The target was the thiamine biosynthesis protein ThiS from Cytophagales.

Target sequence: MEIHINQNTYSFDASKTIDEVLEVLDLPRHKGVAIAVNNAVVPQHQWASYDLKNADKVLLIKASAGG

Starting nanobody, numbered sequentially along the chain: QVQLVESGGGLVQPGGSLRLSCAASGSTSSYNRMGWYRQAPGKQRELVAHISNDGHTNYADSVKGRFTISRDNAKNTVYLQMNSLKPEDTAVYYCNEISIERDPENPSHLRVRASWGQGTQVTVSS

Here is the predicted structure of the unmutated complex.
């Protein structure tokens, strides 16, 4: 399974949820982080159940507080 | 390609200690992260701790202060020192290795591989 995260393409051996990808890649999961998949924002409470598909385009964004 | 062998599980009394070991053999990348997950009956597998080959560690909140992860890069082996064990720590403990390799012909492309051990039983019971 290949997915795009920001500027990089990652190949995985198996299907993964958003939460699993963040865990495997040791990426931040705190409240200041936002994720969009194929231009649609995915709320943090859905990350553990959101199954990524081949060629999904994931945008990981650090959100500013207050802003 | 990577084979993982866990050891060190067993039966221990509450408050006791165990040390788990996991030896990796086979091809490895310039970056890898090794760690431990556990699964109790009827529960989902959860992270316990992991450590990268550059020494960065992460622990689950439930084990912070009681468990210590370490690694010997020369032996490609990771260790989990488990102190102050509780009945809630009873589970099968799985070793895991994550390797990430950058494609030299396309540096924006990374291959991520995950390998799992067979698991070792840890039982904390009086």

All structures and effects on binding here were computational predictions, and none was measured.

## Mutant 1: R33Y and N58W

The binder's R33, in CDR1, hydrogen-bonded to the backbone of target E23 and V24 and packed against V24. N58, in CDR2, only grazed target D26. Under R33Y and N58W, the interface was predicted to become much weaker. The mutant could not be placed on the target with confidence, so its contacts were unknown. Tyrosine may have been unable to replace arginine's bonds to the helix backbone, though the bulky W58 could also have contributed.

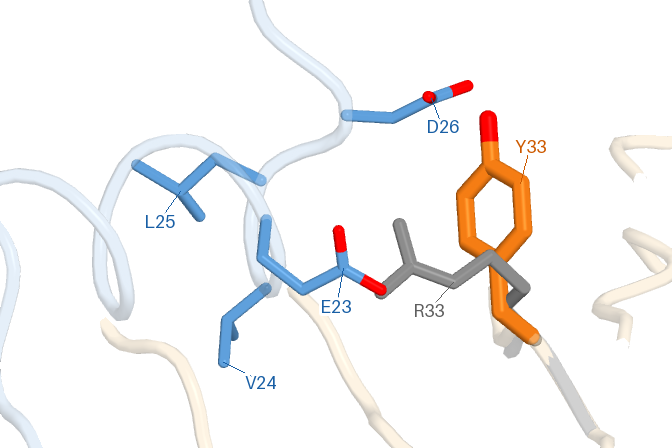
R33Y laid onto the earlier design's pose near target E23, V24, L25 and D26, with the old side chain gray, the new one orange and target residues blue. Only one of the repeated predictions is pictured each time, with dashes for its possible hydrogen bonds; the discussion ignores those that don't recur across predictions.

## Mutant 2: H109L and A114F

In CDR3, H109 lay against target T9 and hydrogen-bonded to S11, while the backbone of A114 bonded to target D13. H109L and A114F rendered the binder less sticky in the prediction, and the starting design remained the current lead. No reliable pose emerged. Both changes put hydrophobic side chains beside polar target residues, a possible mismatch.

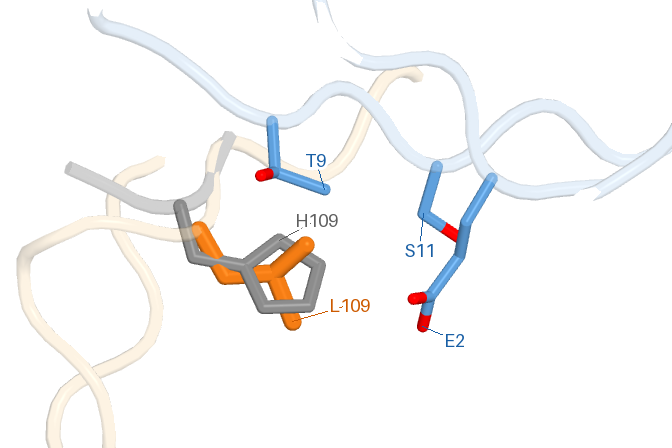
H109L beside target E2, T9 and S11.

## Mutant 3: L110H and V112Y

The binder's L110 packed against target N8 and Y10, and V112 against Y10 and F12. Their backbones paired with the target strand, L110 at T9 and S11 and V112 at S11. L110H and V112Y probably impaired binding, according to the prediction. The mutant's placement was uncertain. A polar histidine or a much larger tyrosine may have fitted poorly against this aromatic patch.

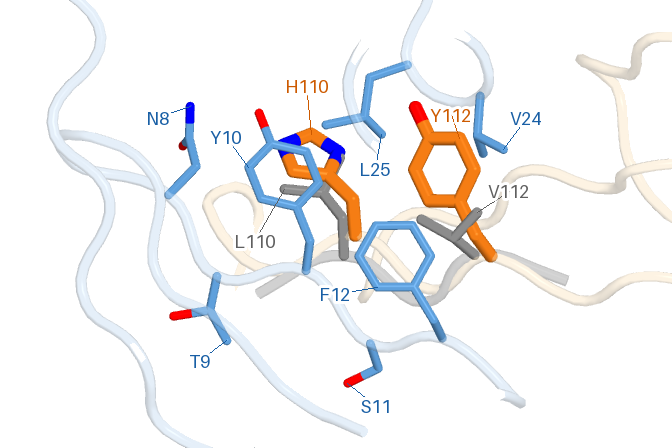
L110H and V112Y with target N8 to F12, V24 and L25.

## Mutant 4: N58F and L110I

Binder N58 was marginally in touch with target D26, and L110 rested on target N8 and Y10. Under N58F and L110I, the predicted interface became neither stronger nor weaker, and the current lead stayed. F58 found no lasting contact. I110 reproduced leucine's packing and backbone bonds, although V112 lost its packing on target Y10. Another hydrophobic side chain of the same size appeared acceptable at 110.

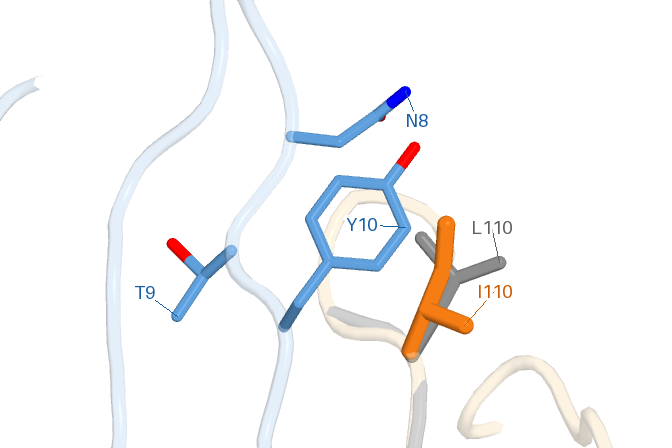
L110I against target N8, T9 and Y10.

## Mutant 5: S108R and L110F

The binder's S108 made a backbone hydrogen bond with target T9, and L110 covered target N8 and Y10. S108R and L110F made the binder stickier in the prediction, and this mutant became the current lead. R108 kept the backbone bond and added a hydrogen bond to target Q7. F110 had the same partners as leucine, but its ring may have offered them a broader surface. Either change could have supplied the gain.

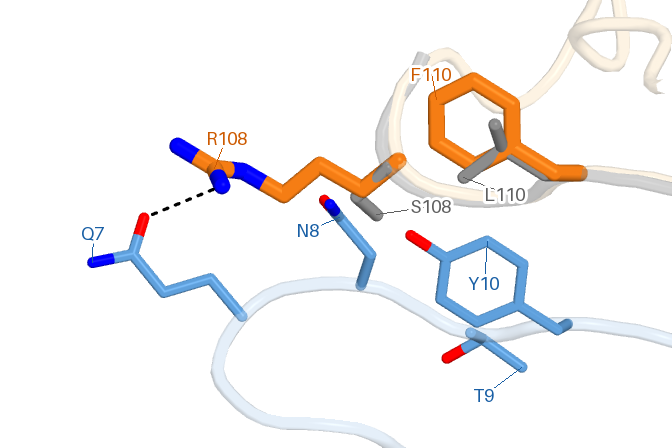
S108R and L110F along target Q7, N8, T9 and Y10.

## Mutant 6: R33Y, N58L, H109Y and R111L

In the current lead, R33 bonded to the backbone of target E23 and V24, and H109 packed against target T9. N58 and R111 only brushed target D26 and S11, respectively. R33Y, N58L, H109Y and R111L were together expected to impair binding severely. There was no dependable pose to inspect. R33Y was shared with mutant 1, which made it a suspect, but the other changes could not be excluded.

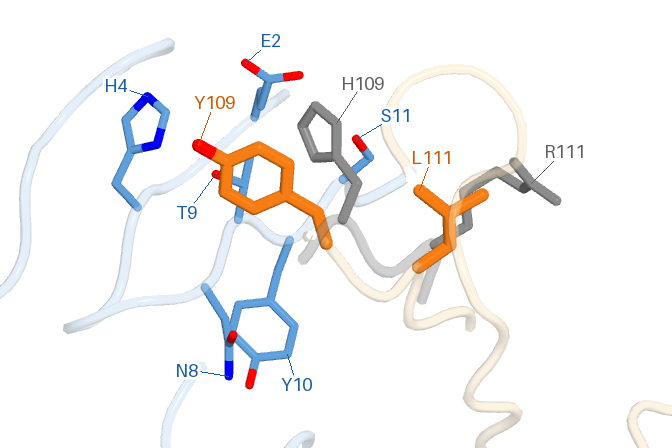
H109Y and R111L laid onto the earlier design's pose, near target E2, H4 and N8 to S11.

## Mutant 7: H109R and A114E

Binder H109 sat against target T9, and A114 now had only a faint contact with target D13. Under H109R and A114E, the interface was predicted to become stronger, and the mutant took over as the current lead. R109 still packed on T9 and formed a salt bridge with target E2. E114 formed a salt bridge with target K16 and packed against V24, while V112 lost a contact with target L25. Matching the target's charges at both ends of the paired strand was the likely benefit, in contrast to the hydrophobic pair in mutant 2.

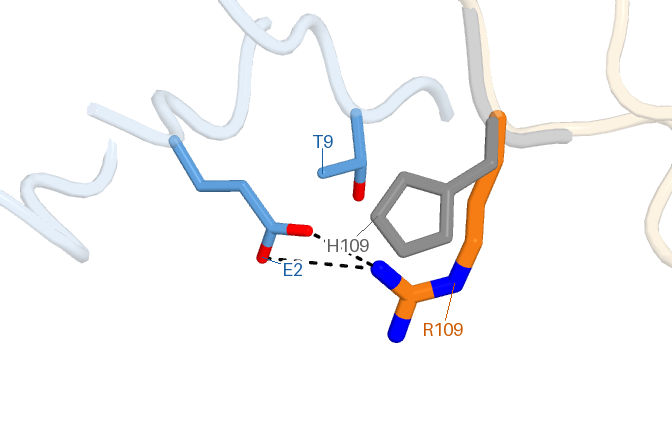
H109R beside target E2 and T9.

## Mutant 8: N58R and E101R

The binder's N58 scarcely reached target D26, and E101, in CDR3, had no consistent target contact. N58R and E101R left the binder no more or less sticky in the prediction, so neither was kept. R58 formed salt bridges with target E23 and D26 but also came close to the positively charged target R29. R101 remained out of steady contact. Repulsion from R29 may have offset the new attraction, or E101R may have carried a cost that the contacts did not show.

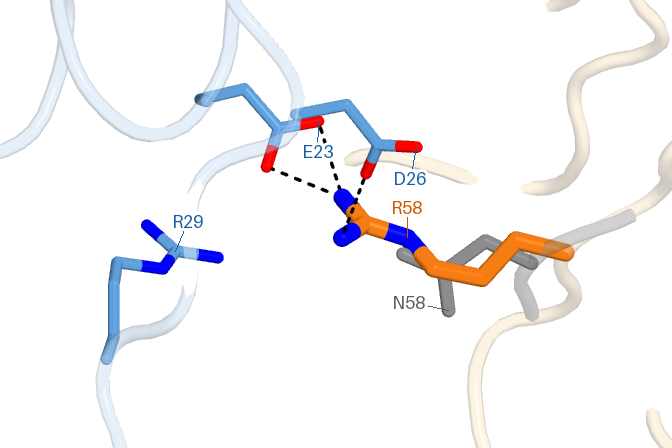
N58R among target E23, D26 and R29.

## Mutant 9: S29F, N58R, I98V and R111K

Binder S29, in CDR1, did not steadily touch the target, and I98, in CDR3, packed against target V24. N58 and R111 lay at the fringes of target D26 and S11. S29F, N58R, I98V and R111K probably improved binding, by the prediction, and all were carried forward in the current lead. K111 formed a salt bridge with target D13, and R58 formed one with D26 while again lying near target R29. V98 kept the packing on V24, and F29 made no stable contact. The added charge pairing was a plausible cause. Since N58R had brought no net gain in mutant 8, its companions probably mattered.

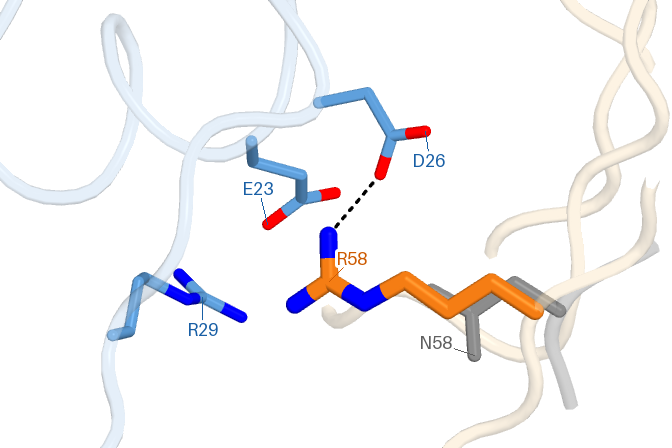
N58R with target E23, D26 and R29.

## Mutant 10: R109P and F110S

The binder's R109 paired with target E2 and packed on T9. F110 lay against target N8 and Y10 and made backbone bonds to T9 and S11. Under R109P and F110S, the modelled interface became far weaker. P109 touched target E2, T9, Y10 and S11 but could form no salt bridge. S110 kept the backbone bonds and the Y10 contact but lost N8. The backbone bond from R108 to T9 and the salt bridge from K111 to D13 also disappeared. Proline may have distorted the strand, while serine removed most of the packing surface.

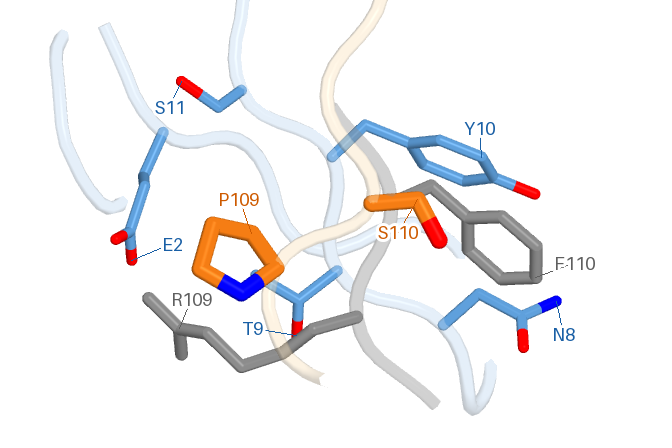
R109P and F110S along target E2 and N8 to S11.

## Mutant 11: R33K and E114N

Binder R33 bonded to the backbone of target E23 and V24 and packed on V24. E114 paired with target K16 and also touched V24. R33K and E114N were predicted to make the binder less sticky. K33 preserved the hydrogen bonding but not the packing, and N114 only skimmed target D13, K16 and V24. K111 also lost its salt bridge to D13. The likely cost was the lost charge pairing together with thinner coverage of V24.

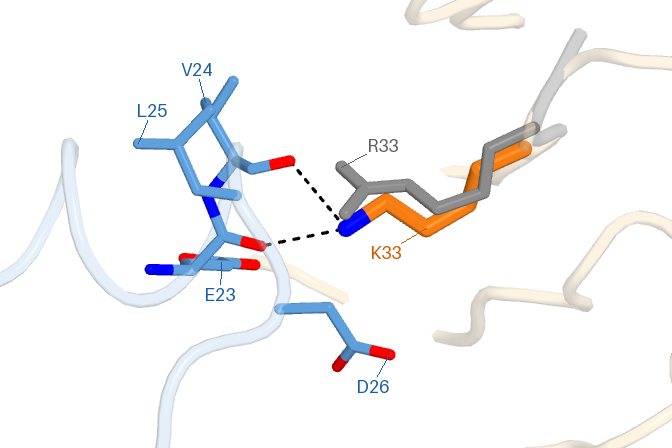
R33K beside target E23, V24, L25 and D26.

## Mutant 12: R58N, I100A, R108V and F110W

The binder's R58 formed a salt bridge with target D26, and I100 lightly touched target L25. R108 and F110 paired with the target strand, with F110 packed on N8 and Y10. R58N, I100A, R108V and F110W were expected to impair binding greatly. N58 gave up the salt bridge and A100 fell out of steady contact, while V108 and W110 kept their predecessors' contacts. Losing the D26 pairing may have mattered, and tryptophan may have been too large, but the contacts did not fully explain so large a drop.

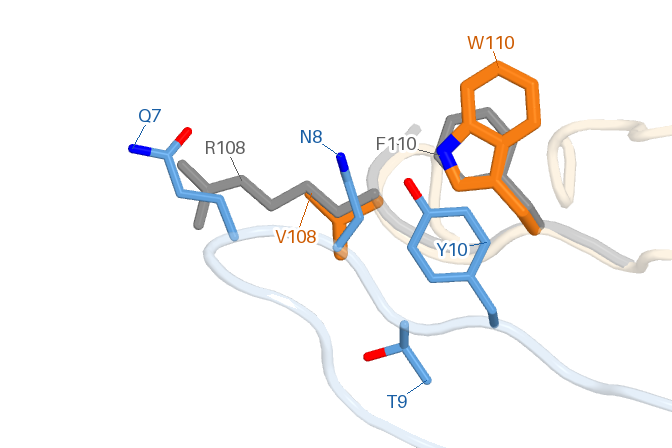
R108V and F110W along target Q7, N8, T9 and Y10.

## Mutant 13: R58I and F110E

Binder R58 paired with target D26, and the ring of F110 rested on target N8 and Y10. Under R58I and F110E, the interface was computed to become much weaker. I58 made only a glancing contact with D26. E110 retained the backbone bonds and touched Y10 but no longer packed on N8. A charged carboxylate was probably a poor substitute for a hydrophobic ring, and the lost salt bridge may have added to the cost.

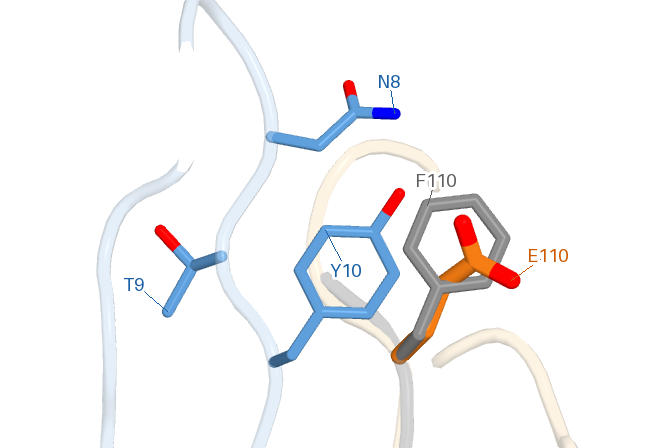
F110E against target N8, T9 and Y10.

## Mutant 14: R33W and R109Y

The binder's R33 held the backbone of target E23 and V24 and lay against V24, while R109 paired with target E2 and packed on T9. R33W and R109Y rendered the binder less sticky in the prediction. W33 packed against target D26 and lost arginine's contacts. Y109 hydrogen-bonded to E2 and packed against E2, T9 and S11. The added aromatic packing apparently did not make up for the lost backbone bonds and salt bridge.

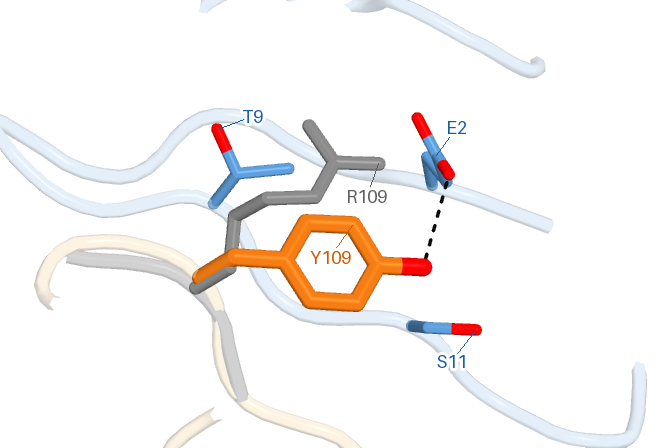
R109Y beside target E2, T9 and S11.

## Mutant 15: R33I and S99A

Binder R33 bonded to the target helix at E23 and V24, and S99, in CDR3, had no regular target contact. R33I and S99A probably impaired binding, going by the prediction. I33 only brushed target V24, L25 and D26, and A99 stayed out of steady contact. Elsewhere, binder H56 gained a hydrogen bond to target D26, R58 gained one to the backbone of L27, and V112 packed on L25. These gains apparently did not compensate for isoleucine's inability to hydrogen-bond through its side chain.

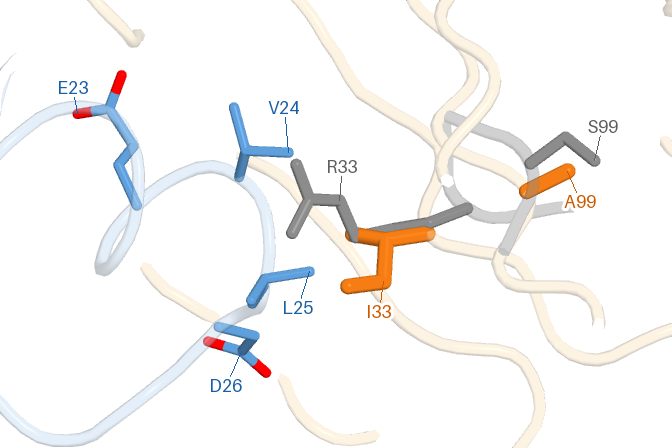
R33I and S99A with target E23, V24, L25 and D26.

## Mutant 16: V112M and R113W

The binder's V112 packed against target Y10 and F12 and made a backbone bond to S11, while R113 was barely within reach of target D13. Under V112M and R113W, the interface was predicted to become far weaker. M112 kept valine's contacts and also reached target L25, and W113 remained marginal to D13. The salt bridge from K111 to D13 was lost. The larger side chains may have shifted the strand, though the contacts accounted poorly for the size of the loss.

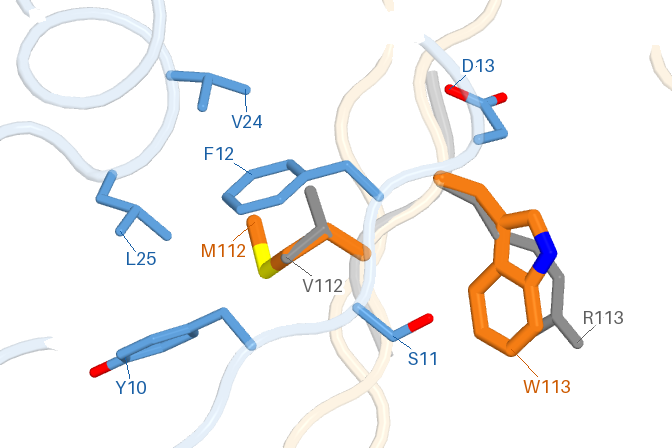
V112M and R113W with target Y10 to D13, V24 and L25.

## The final design

The best design overall was mutant 9, which carried S29F, N58R, I98V, S108R, H109R, L110F, R111K and A114E. It was predicted to bind far better than the starting nanobody, with moderate confidence in the modelled interface.

Final sequence: QVQLVESGGGLVQPGGSLRLSCAASGSTFSYNRMGWYRQAPGKQRELVAHISNDGHTRYADSVKGRFTISRDNAKNTVYLQMNSLKPEDTAVYYCNEVSIERDPENPRRFKVRESWGQGTQVTVSS

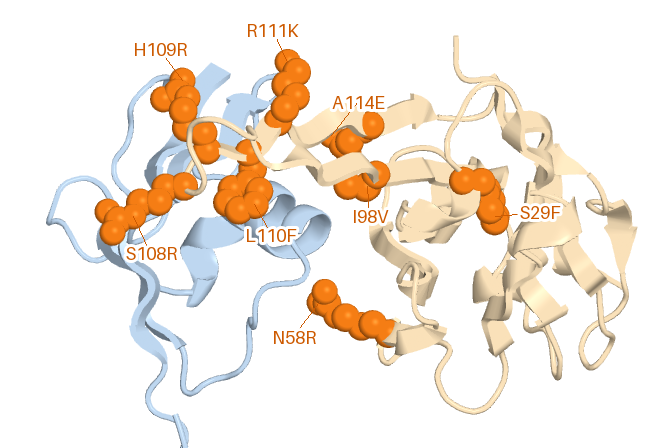
The whole final complex, with the target pale blue, the binder pale orange and side chains that differ from the start shown as orange spheres.

## What the target wanted

The predictions favored a CDR3 strand whose backbone, at positions 108, 110 and 112, paired with target T9 and S11. Its hydrophobic side chains, F110 and a compact V112, covered target N8, Y10 and F12. Around them, the favored charges complemented the target's: R109 for E2, K111 for D13 and E114 for K16.

At the target helix, the predictions favored R33, which both bonded to the backbone of E23 and V24 and packed on V24. Binder V98 and E114 also covered V24, and framework Y37 and L47 met E23. Binder H50 and R58 engaged target D26, although R58 sat near a like charge and its own benefit was uncertain.

Predicted binding fell in every mutant that replaced R33, enlarged V112, or put a polar residue or tryptophan at 110. It also fell in those that removed the charge at 58, 109 or 114 from a lead that had it, including the mutant with proline in the paired strand. Every mutant combined several changes, so these preferences were inferred from patterns and no single change was tested alone.